Scientist: The target is Fas apoptotic inhibitory molecule 1: MSGDLVGVWEVALSDGVHRIEFEHGTTTGKRVIYIDGKEIVRRDWMFKLVGKETFNVGSVDTKATINIDAVSGFAYKYTLEINGKSLKTYM

The starting antibody Fv, numbered sequentially along each chain, is: VH: QVQLQESGPGLVKPSETLSVTCTVSGGSIEWYEIYIGWIRQPPGKGLEWIGSIFAARSAFYNPSLKSRVTISVDTSKNQFSLKLSSVTAADTAVYYCARYEVPDEDEDGYDDDAYLLHWGQGTLVTVSS VL: DIQMTQSPSTLSASVGDSVTITCRASQSISNALAWYQQKPGKAPKLLIYKASSLQSGVPSRFSGSGSGTEFTLTISSLQPDDFATYYCQQQRGGLATFGQGTKLEIK

The two are predicted to dock like this:
Amino acid sequence: MSGDLVGVWEVALSDGVHRIEFEHGTTTGKRVIYIDGKEIVRRDWMFKLVGKETFNVGSVDTKATINIDAVSGFAYKYTLEINGKSLKTYM
Amino acid sequence: QVQLQESGPGLVKPSETLSVTCTVSGGSIEWYEIYIGWIRQPPGKGLEWIGSIFAARSAFYNPSLKSRVTISVDTSKNQFSLKLSSVTAADTAVYYCARYEVPDEDEDGYDDDAYLLHWGQGTLVTVSS
Amino acid sequence: DIQMTQSPSTLSASVGDSVTITCRASQSISNALAWYQQKPGKAPKLLIYKASSLQSGVPSRFSGSGSGTEFTLTISSLQPDDFATYYCQQQRGGLATFGQGTKLEIK
């Protein structure tokens, strides 16, 4: 069980509901993305602790972006956008 | 322009703790963009990396110094501190702070590089009775 | 620990010469290698990053090459301003290591 899991979204697309999970390690900059339990992105080291990851989801390769933004108090915020739009209502 | 300046004690007695402060000025720096390294150079000798802080959270230390060194940050003052305990004459050196440059990510989100671009002038600390 | 072995320790050359400085890593560092120039009484200055990328404002007579464990800095057509000490430095992840330096002397 990873303690780095920082985001979980369920996204309804034309081919069904997909579960997206995001891990972020704030010491190493690790980034891992799972779609429906399958790892699709892994970066074990990143010097930058903010930024974005863009990837495809579903049978028609819908574009998704996870944004990593800094907030006050030495913390991070994680948001998912689908086709450029935030989909908080689909979580 | 980003500028770094070290401030140190000049002279420290053996067995005491050496302390150097680095102040970063000349720009707006968010805590998650602060990438600072500490390097020293004994007179007439080469450069030795002491440790680094990436994004003002976690420090990484030279294994040969790790038991005696602490690096800390005060982001409200853009100040970074180096403390080295139990010093001997071998710790006499010019102490530098330097800021890493980390290239922007491309659209695929990958970058695995950082390099020391902005250096302070250095401050000599002498360990002597 | 990744150790960096730099050679030669001292190099004598004339204005107009071309010289090569070598740095060897004890294990692969991919291209995570930088080169610095230092003149007496001054802080080091970055020349090359990512093994071969030239830092802005550095003359094109400086070039870097290599990947994995073996790296070189080449200075073509030496100018008087190039007589200095040169260091390589690895930064693979959170830990860093400098080479021991190469002093480039005139004559």

Colleague: All structures and mutation effects here are computed predictions, not measurements.

Scientist: The first step puts aspartate in place of heavy Tyr35 and tryptophan in place of heavy Val102. The tyrosine packs against target Phe47 and hydrogen-bonds to its backbone; the valine contacts target Phe47 and Lys48. What does this do to affinity?

Colleague: It greatly reduces predicted affinity, so the starting design remains our template. No reliable pose emerges. Aspartate probably makes a poor partner for the phenylalanine ring, though either mutation could contribute.

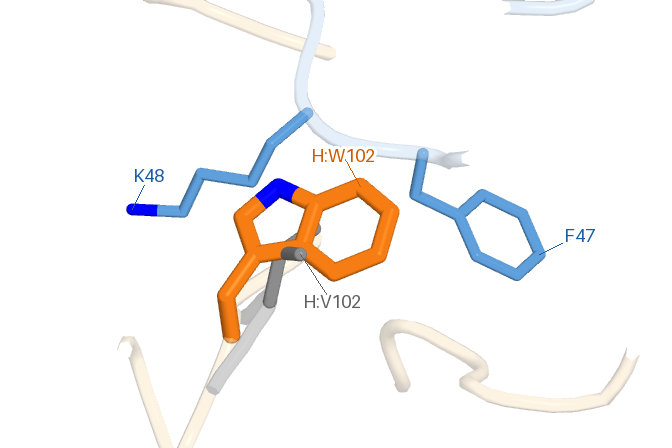
Tryptophan in place of heavy Val102, overlaid on the template's pose near target Phe47 and Lys48, with the old side chain gray, the new orange and the target blue. Only one of the repeated predictions is pictured each time, with dashes for its possible hydrogen bonds; the text follows the consensus of the predictions, so the two can differ.

Scientist: Next come proline in place of heavy Ala55, which contacts target Leu49, and leucine in place of heavy Phe60, which contacts target Thr27 and Trp45. Does this variant lose affinity?

Colleague: Yes, predicted affinity falls. Proline keeps its contact, but leucine reaches only target Trp45. The smaller side chain may cover less surface, or proline may strain the loop.

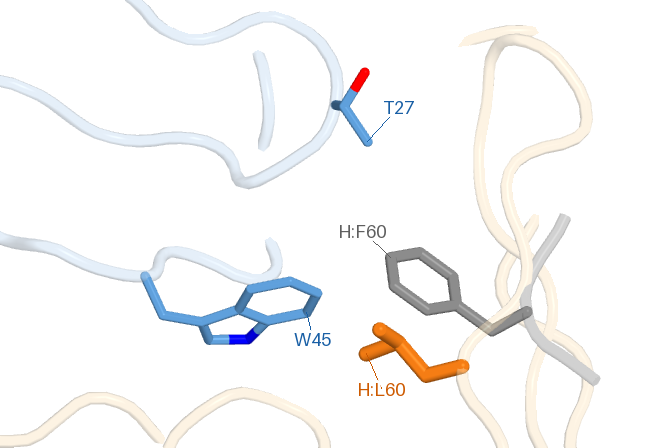
Leucine in place of heavy Phe60, beside target Thr27 and Trp45.

Scientist: Take leucine in place of heavy Tyr32, which lies against target Val50 and Ala70, and glutamate in place of heavy Val102, against target Phe47 and Lys48. Is this a better binder?

Colleague: No, it is predicted to be far poorer, with no dependable pose. Losing an aromatic ring and adding charge at a hydrophobic contact could both hurt.

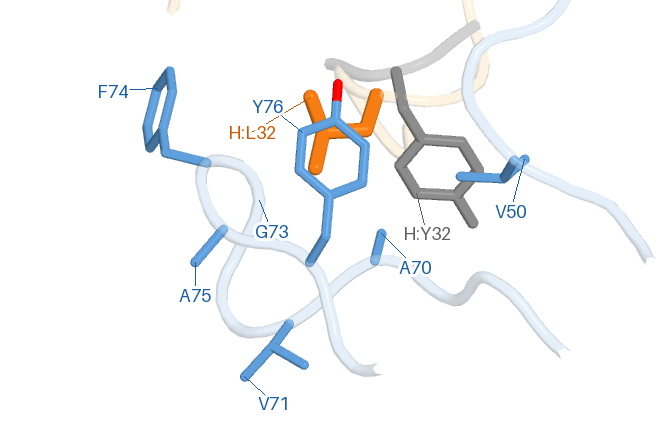
Leucine in place of heavy Tyr32, near target Val50, Ala70 and Tyr76.

Scientist: Heavy Asp108 hydrogen-bonds through its backbone to target Arg43, and heavy Tyr110 rests against that arginine. How do serine in place of Asp108 and tryptophan in place of Tyr110 change affinity?

Colleague: Predicted affinity is about unchanged, and the template stays. Serine makes no lasting contact and tryptophan only grazes the arginine, suggesting those interactions contribute little.

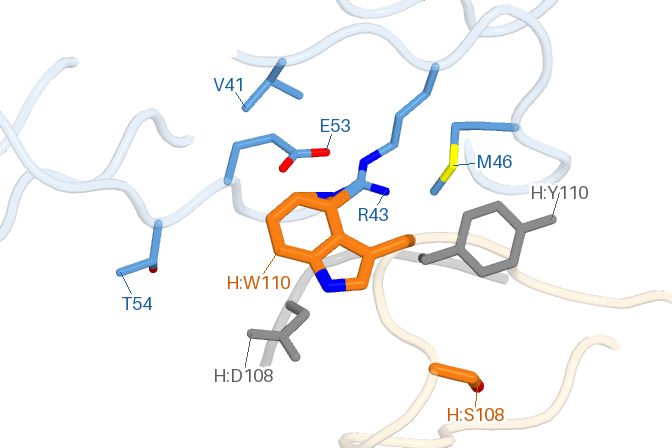
Tryptophan in place of heavy Tyr110 and serine in place of heavy Asp108, near target Arg43 and Met46.

Scientist: Now serine goes in place of both heavy Phe60, on target Thr27 and Trp45, and heavy Glu105, which salt-bridges target Arg31 and contacts Met46. Phenylalanine goes in place of light Gly93, which grazes target Trp45 and Phe47. Is binding lost?

Colleague: Yes, predicted binding declines. The pose is too uncertain to assign contacts, but losing the heavy Phe60 ring is a plausible cause.

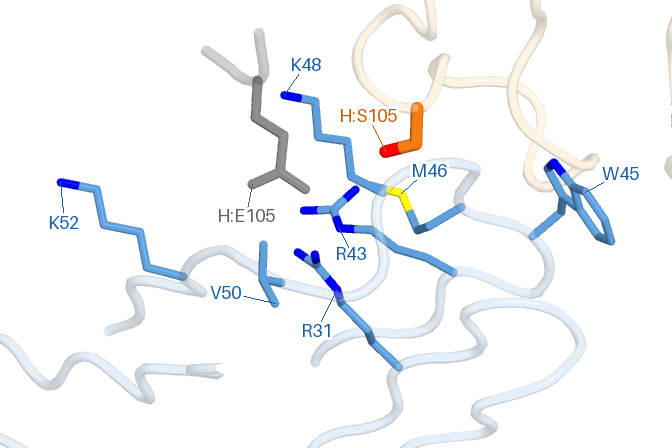
Serine in place of heavy Glu105, overlaid on the template's pose near target Arg31 and Met46.

Scientist: Consider isoleucine in place of heavy Tyr110, on target Arg43, and serine in place of heavy Asp111, which lacks a stable contact. Is it true that this binds more poorly?

Colleague: No, modelled binding is comparable. Isoleucine brushes target Arg43 and serine brushes target Met46, so the tyrosine again looks dispensable.

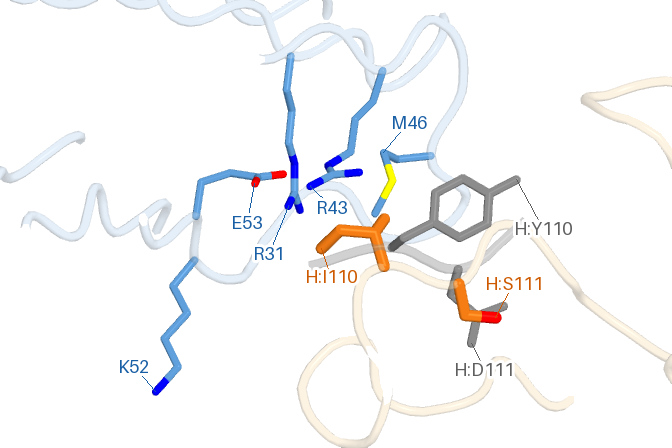
Isoleucine in place of heavy Tyr110 and serine in place of heavy Asp111, near target Arg43 and Met46.

Scientist: Heavy Trp31 contacts target Ala70, Phe74 and Tyr76, while heavy Gly109's backbone hydrogen-bonds to target Arg43. Isoleucine goes in place of each, with leucine in place of heavy Phe60 again. What happens to affinity?

Colleague: It drops in the prediction. Neither isoleucine holds a contact, and leucine keeps only target Trp45. Heavy Tyr32 and Tyr35 lose packing too, although heavy Arg57 gains target Thr27 and Trp45. The large rings may help seat their neighbours.

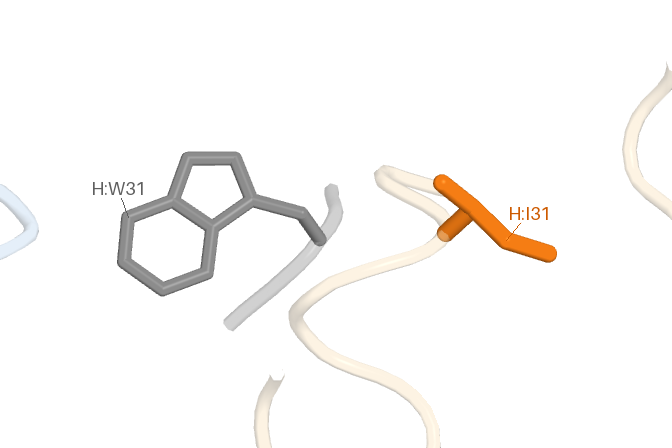
Isoleucine in place of heavy Trp31, with the template overlaid on the new pose.

Scientist: Next are serine in place of heavy Tyr110, on target Arg43, lysine in place of heavy Asp112, and phenylalanine in place of light Gly93. The aspartate and glycine both skim target Trp45 and Phe47. Does affinity fall?

Colleague: No, computed affinity is preserved, and the template stays. Serine grazes target Arg43 and Met46, and lysine grazes Phe47. Phenylalanine packs against target Trp45 and heavy Asp111 engages target Met46 and Phe47, perhaps offsetting the loss of heavy Glu105's salt bridge.

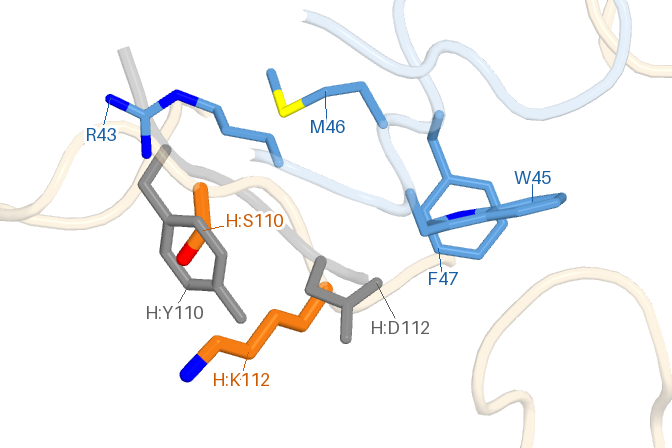
Serine in place of heavy Tyr110 and lysine in place of heavy Asp112, near target Arg43 and Phe47.

Scientist: Now take tryptophan in place of heavy Val102, glutamine in place of heavy Tyr110 and methionine in place of light Gly93. On the target, valine contacts Phe47 and Lys48, tyrosine contacts Arg43, and glycine skims Trp45 and Phe47. Is this version better?

Colleague: No, it is a poorer predicted binder. Tryptophan keeps valine's partners, glutamine hydrogen-bonds to target Arg43, and methionine meets target Trp45. However, heavy Asp104 and Glu105 lose their salt bridges to target Lys48 and Arg31, and heavy Tyr32 leaves target Val50. Tryptophan's bulk may displace the loop.

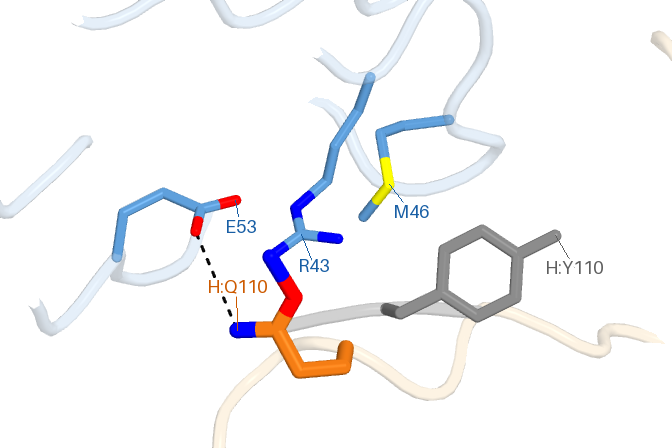
Glutamine in place of heavy Tyr110, near target Arg43, Met46 and Glu53.

Scientist: How does affinity change with histidine in place of heavy Phe60, on target Thr27 and Trp45, and tryptophan in place of light Gly94, which just reaches that same Trp45?

Colleague: It is expected to fall, and the pose is unresolved. Histidine may be too polar here, or tryptophan too large.

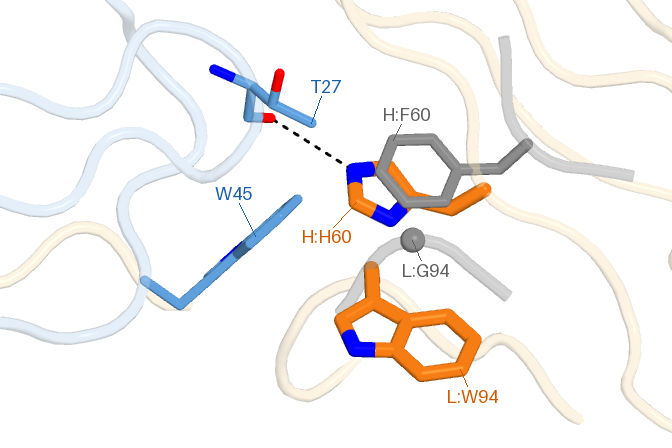
Histidine in place of heavy Phe60 and tryptophan in place of light Gly94, beside target Thr27 and Trp45.

Scientist: Is binding lost with glycine in place of heavy Tyr110, on target Arg43, and proline in place of light Gly94, at the edge of target Trp45?

Colleague: No, predicted binding improves, and this becomes the template. Glycine only brushes target Arg43 and Met46, while proline packs against Trp45. Its compact ring may suit that aromatic surface and stiffen the loop, though neither mutation is tested alone.

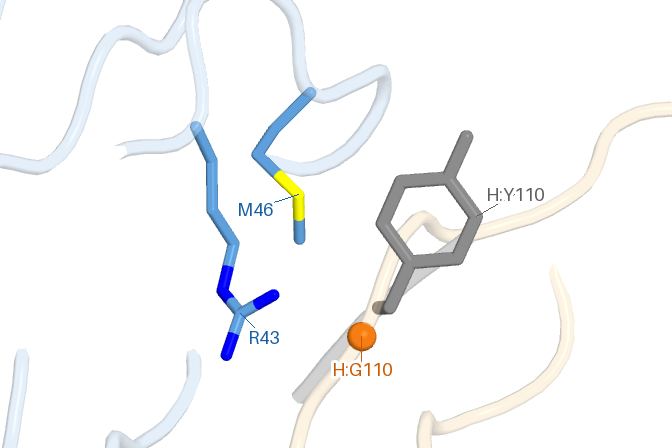
Glycine in place of heavy Tyr110, near target Arg43 and Met46.

Scientist: In this template, heavy Arg57 hydrogen-bonds to the target backbone at Thr27, Met46 and Phe47, and contacts Thr27, Trp45 and Leu49. Heavy Asp111 skims target Arg43, Trp45 and Met46, and heavy Asp113 skims target Phe47. With aspartate in place of Arg57, glutamine in place of Asp111 and tyrosine in place of Asp113, is binding poorer?

Colleague: No, it is predicted to be far stronger, and all three join the template. Aspartate hydrogen-bonds to target Thr27 through backbone and side chain, glutamine bonds to target Trp45's backbone, and tyrosine grazes target Phe47. Heavy Ser58 gains a bond to target Thr27, while heavy Trp31 and Tyr32 add target Ala75 and Tyr76, respectively. Together, the mutations seem to seat the interface better.

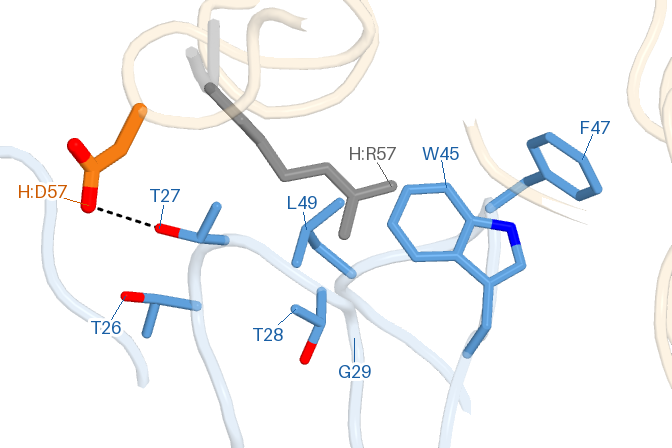
Aspartate in place of heavy Arg57, near target Thr27, Trp45 and Leu49.

Scientist: Next come tyrosine in place of heavy Trp31, phenylalanine in place of heavy Tyr32 and tryptophan in place of heavy Tyr35. The first two positions cover target Val50, Ala70 and Phe74 through Tyr76; the third holds target Phe47. What does this do to affinity?

Colleague: It reduces predicted affinity. On the target, tyrosine keeps only Phe74, phenylalanine adds Leu49, and tryptophan retains the backbone bond but packs against Lys48 instead of Phe47. The pose shifts, and heavy Asp57 and Ser58 lose contacts with target Thr27. Ring shape apparently matters.

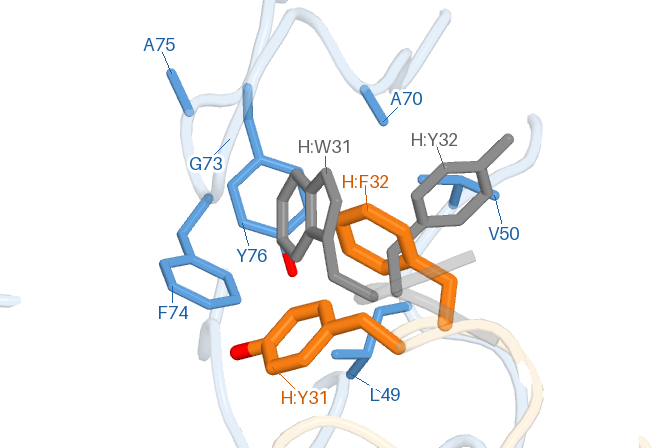
Phenylalanine in place of heavy Tyr32 and tyrosine in place of heavy Trp31, near target Val50, Phe74 and Tyr76.

Scientist: Now arginine goes in place of heavy Ser58, Glu105 and Gly109. On the target, serine bonds to Thr27, glutamate contacts Arg31 and Met46, and glycine bonds to Arg43. Does this variant lose affinity?

Colleague: No, predicted affinity holds, and the template stays. Heavy Arg58 bonds to the target backbone at Thr27, Met46 and Phe47. Heavy Arg105 salt-bridges target Glu53 but approaches the positive Arg31 and Arg43, and heavy Arg109 meets target Thr54. Heavy Trp31, Tyr32 and Tyr35 each lose an interaction, so gains and losses may cancel.

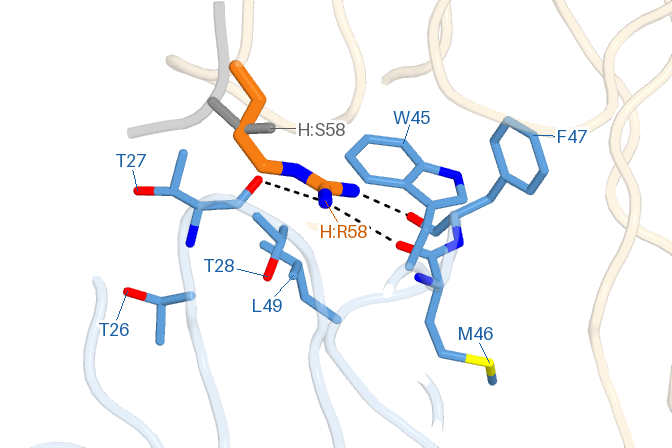
Arginine in place of heavy Ser58, near target Thr27, Met46 and Phe47.

Scientist: Take glutamate in place of heavy Ala114, against target Phe47, and isoleucine in place of light Gly93, which skims target Trp45 and Phe47. Is this better than the template?

Colleague: No, predicted binding is far poorer. Glutamate still contacts target Phe47 and isoleucine grazes it, but heavy Tyr35 and light Gln91 lose their packing there, and heavy Asp57 loses a bond to target Thr27. Charge beside the ring is a likely cause, although isoleucine may contribute.

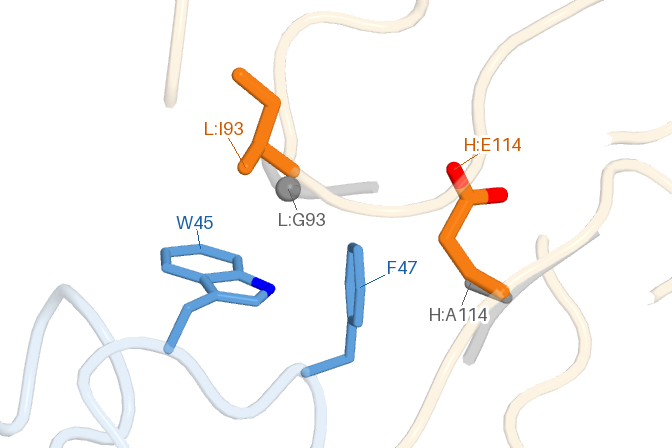
Glutamate in place of heavy Ala114 and isoleucine in place of light Gly93, beside target Trp45 and Phe47.

Scientist: Which design is best overall?

Colleague: The template carrying heavy Asp57, Gly110, Gln111 and Tyr113 with light Pro94, predicted to bind far better than the start: VH: QVQLQESGPGLVKPSETLSVTCTVSGGSIEWYEIYIGWIRQPPGKGLEWIGSIFAADSAFYNPSLKSRVTISVDTSKNQFSLKLSSVTAADTAVYYCARYEVPDEDEDGGQDYAYLLHWGQGTLVTVSS VL: DIQMTQSPSTLSASVGDSVTITCRASQSISNALAWYQQKPGKAPKLLIYKASSLQSGVPSRFSGSGSGTEFTLTISSLQPDDFATYYCQQQRGPLATFGQGTKLEIK

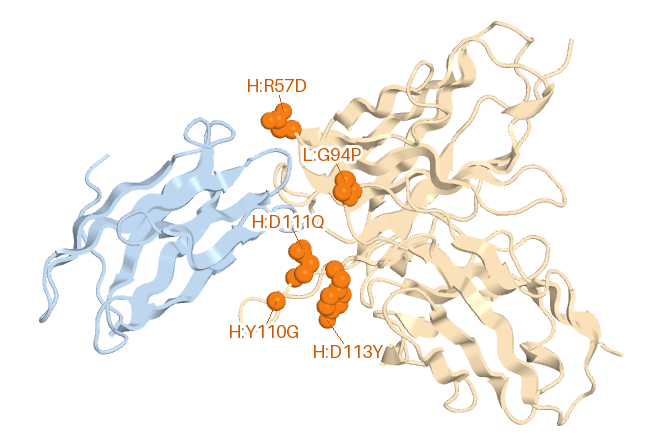
The final complex, with the target pale blue, the binder pale orange and the mutated side chains as orange spheres.

Scientist: What does this target want from a binder?

Colleague: The predictions favor uncharged packing around target Trp45 and Phe47: aromatic heavy Tyr35, Phe54 and Phe60, small heavy Val102 and Ala114, and light Gln91 and Pro94. They also favor heavy Trp31 and Tyr32 on the patch around target Ala70, and polar heavy Asp57, Ser58 and Gln111 hydrogen-bonding to target Thr27 and Trp45. Heavy position 110 tolerates varied side chains.

Because the mutations come in groups, individual preferences are inferences. Still, the predictions argue against acidic residues at heavy 35, 102 and 114, extra bulk at heavy 102, and replacing the rings at heavy 31, 32, 35 and 60.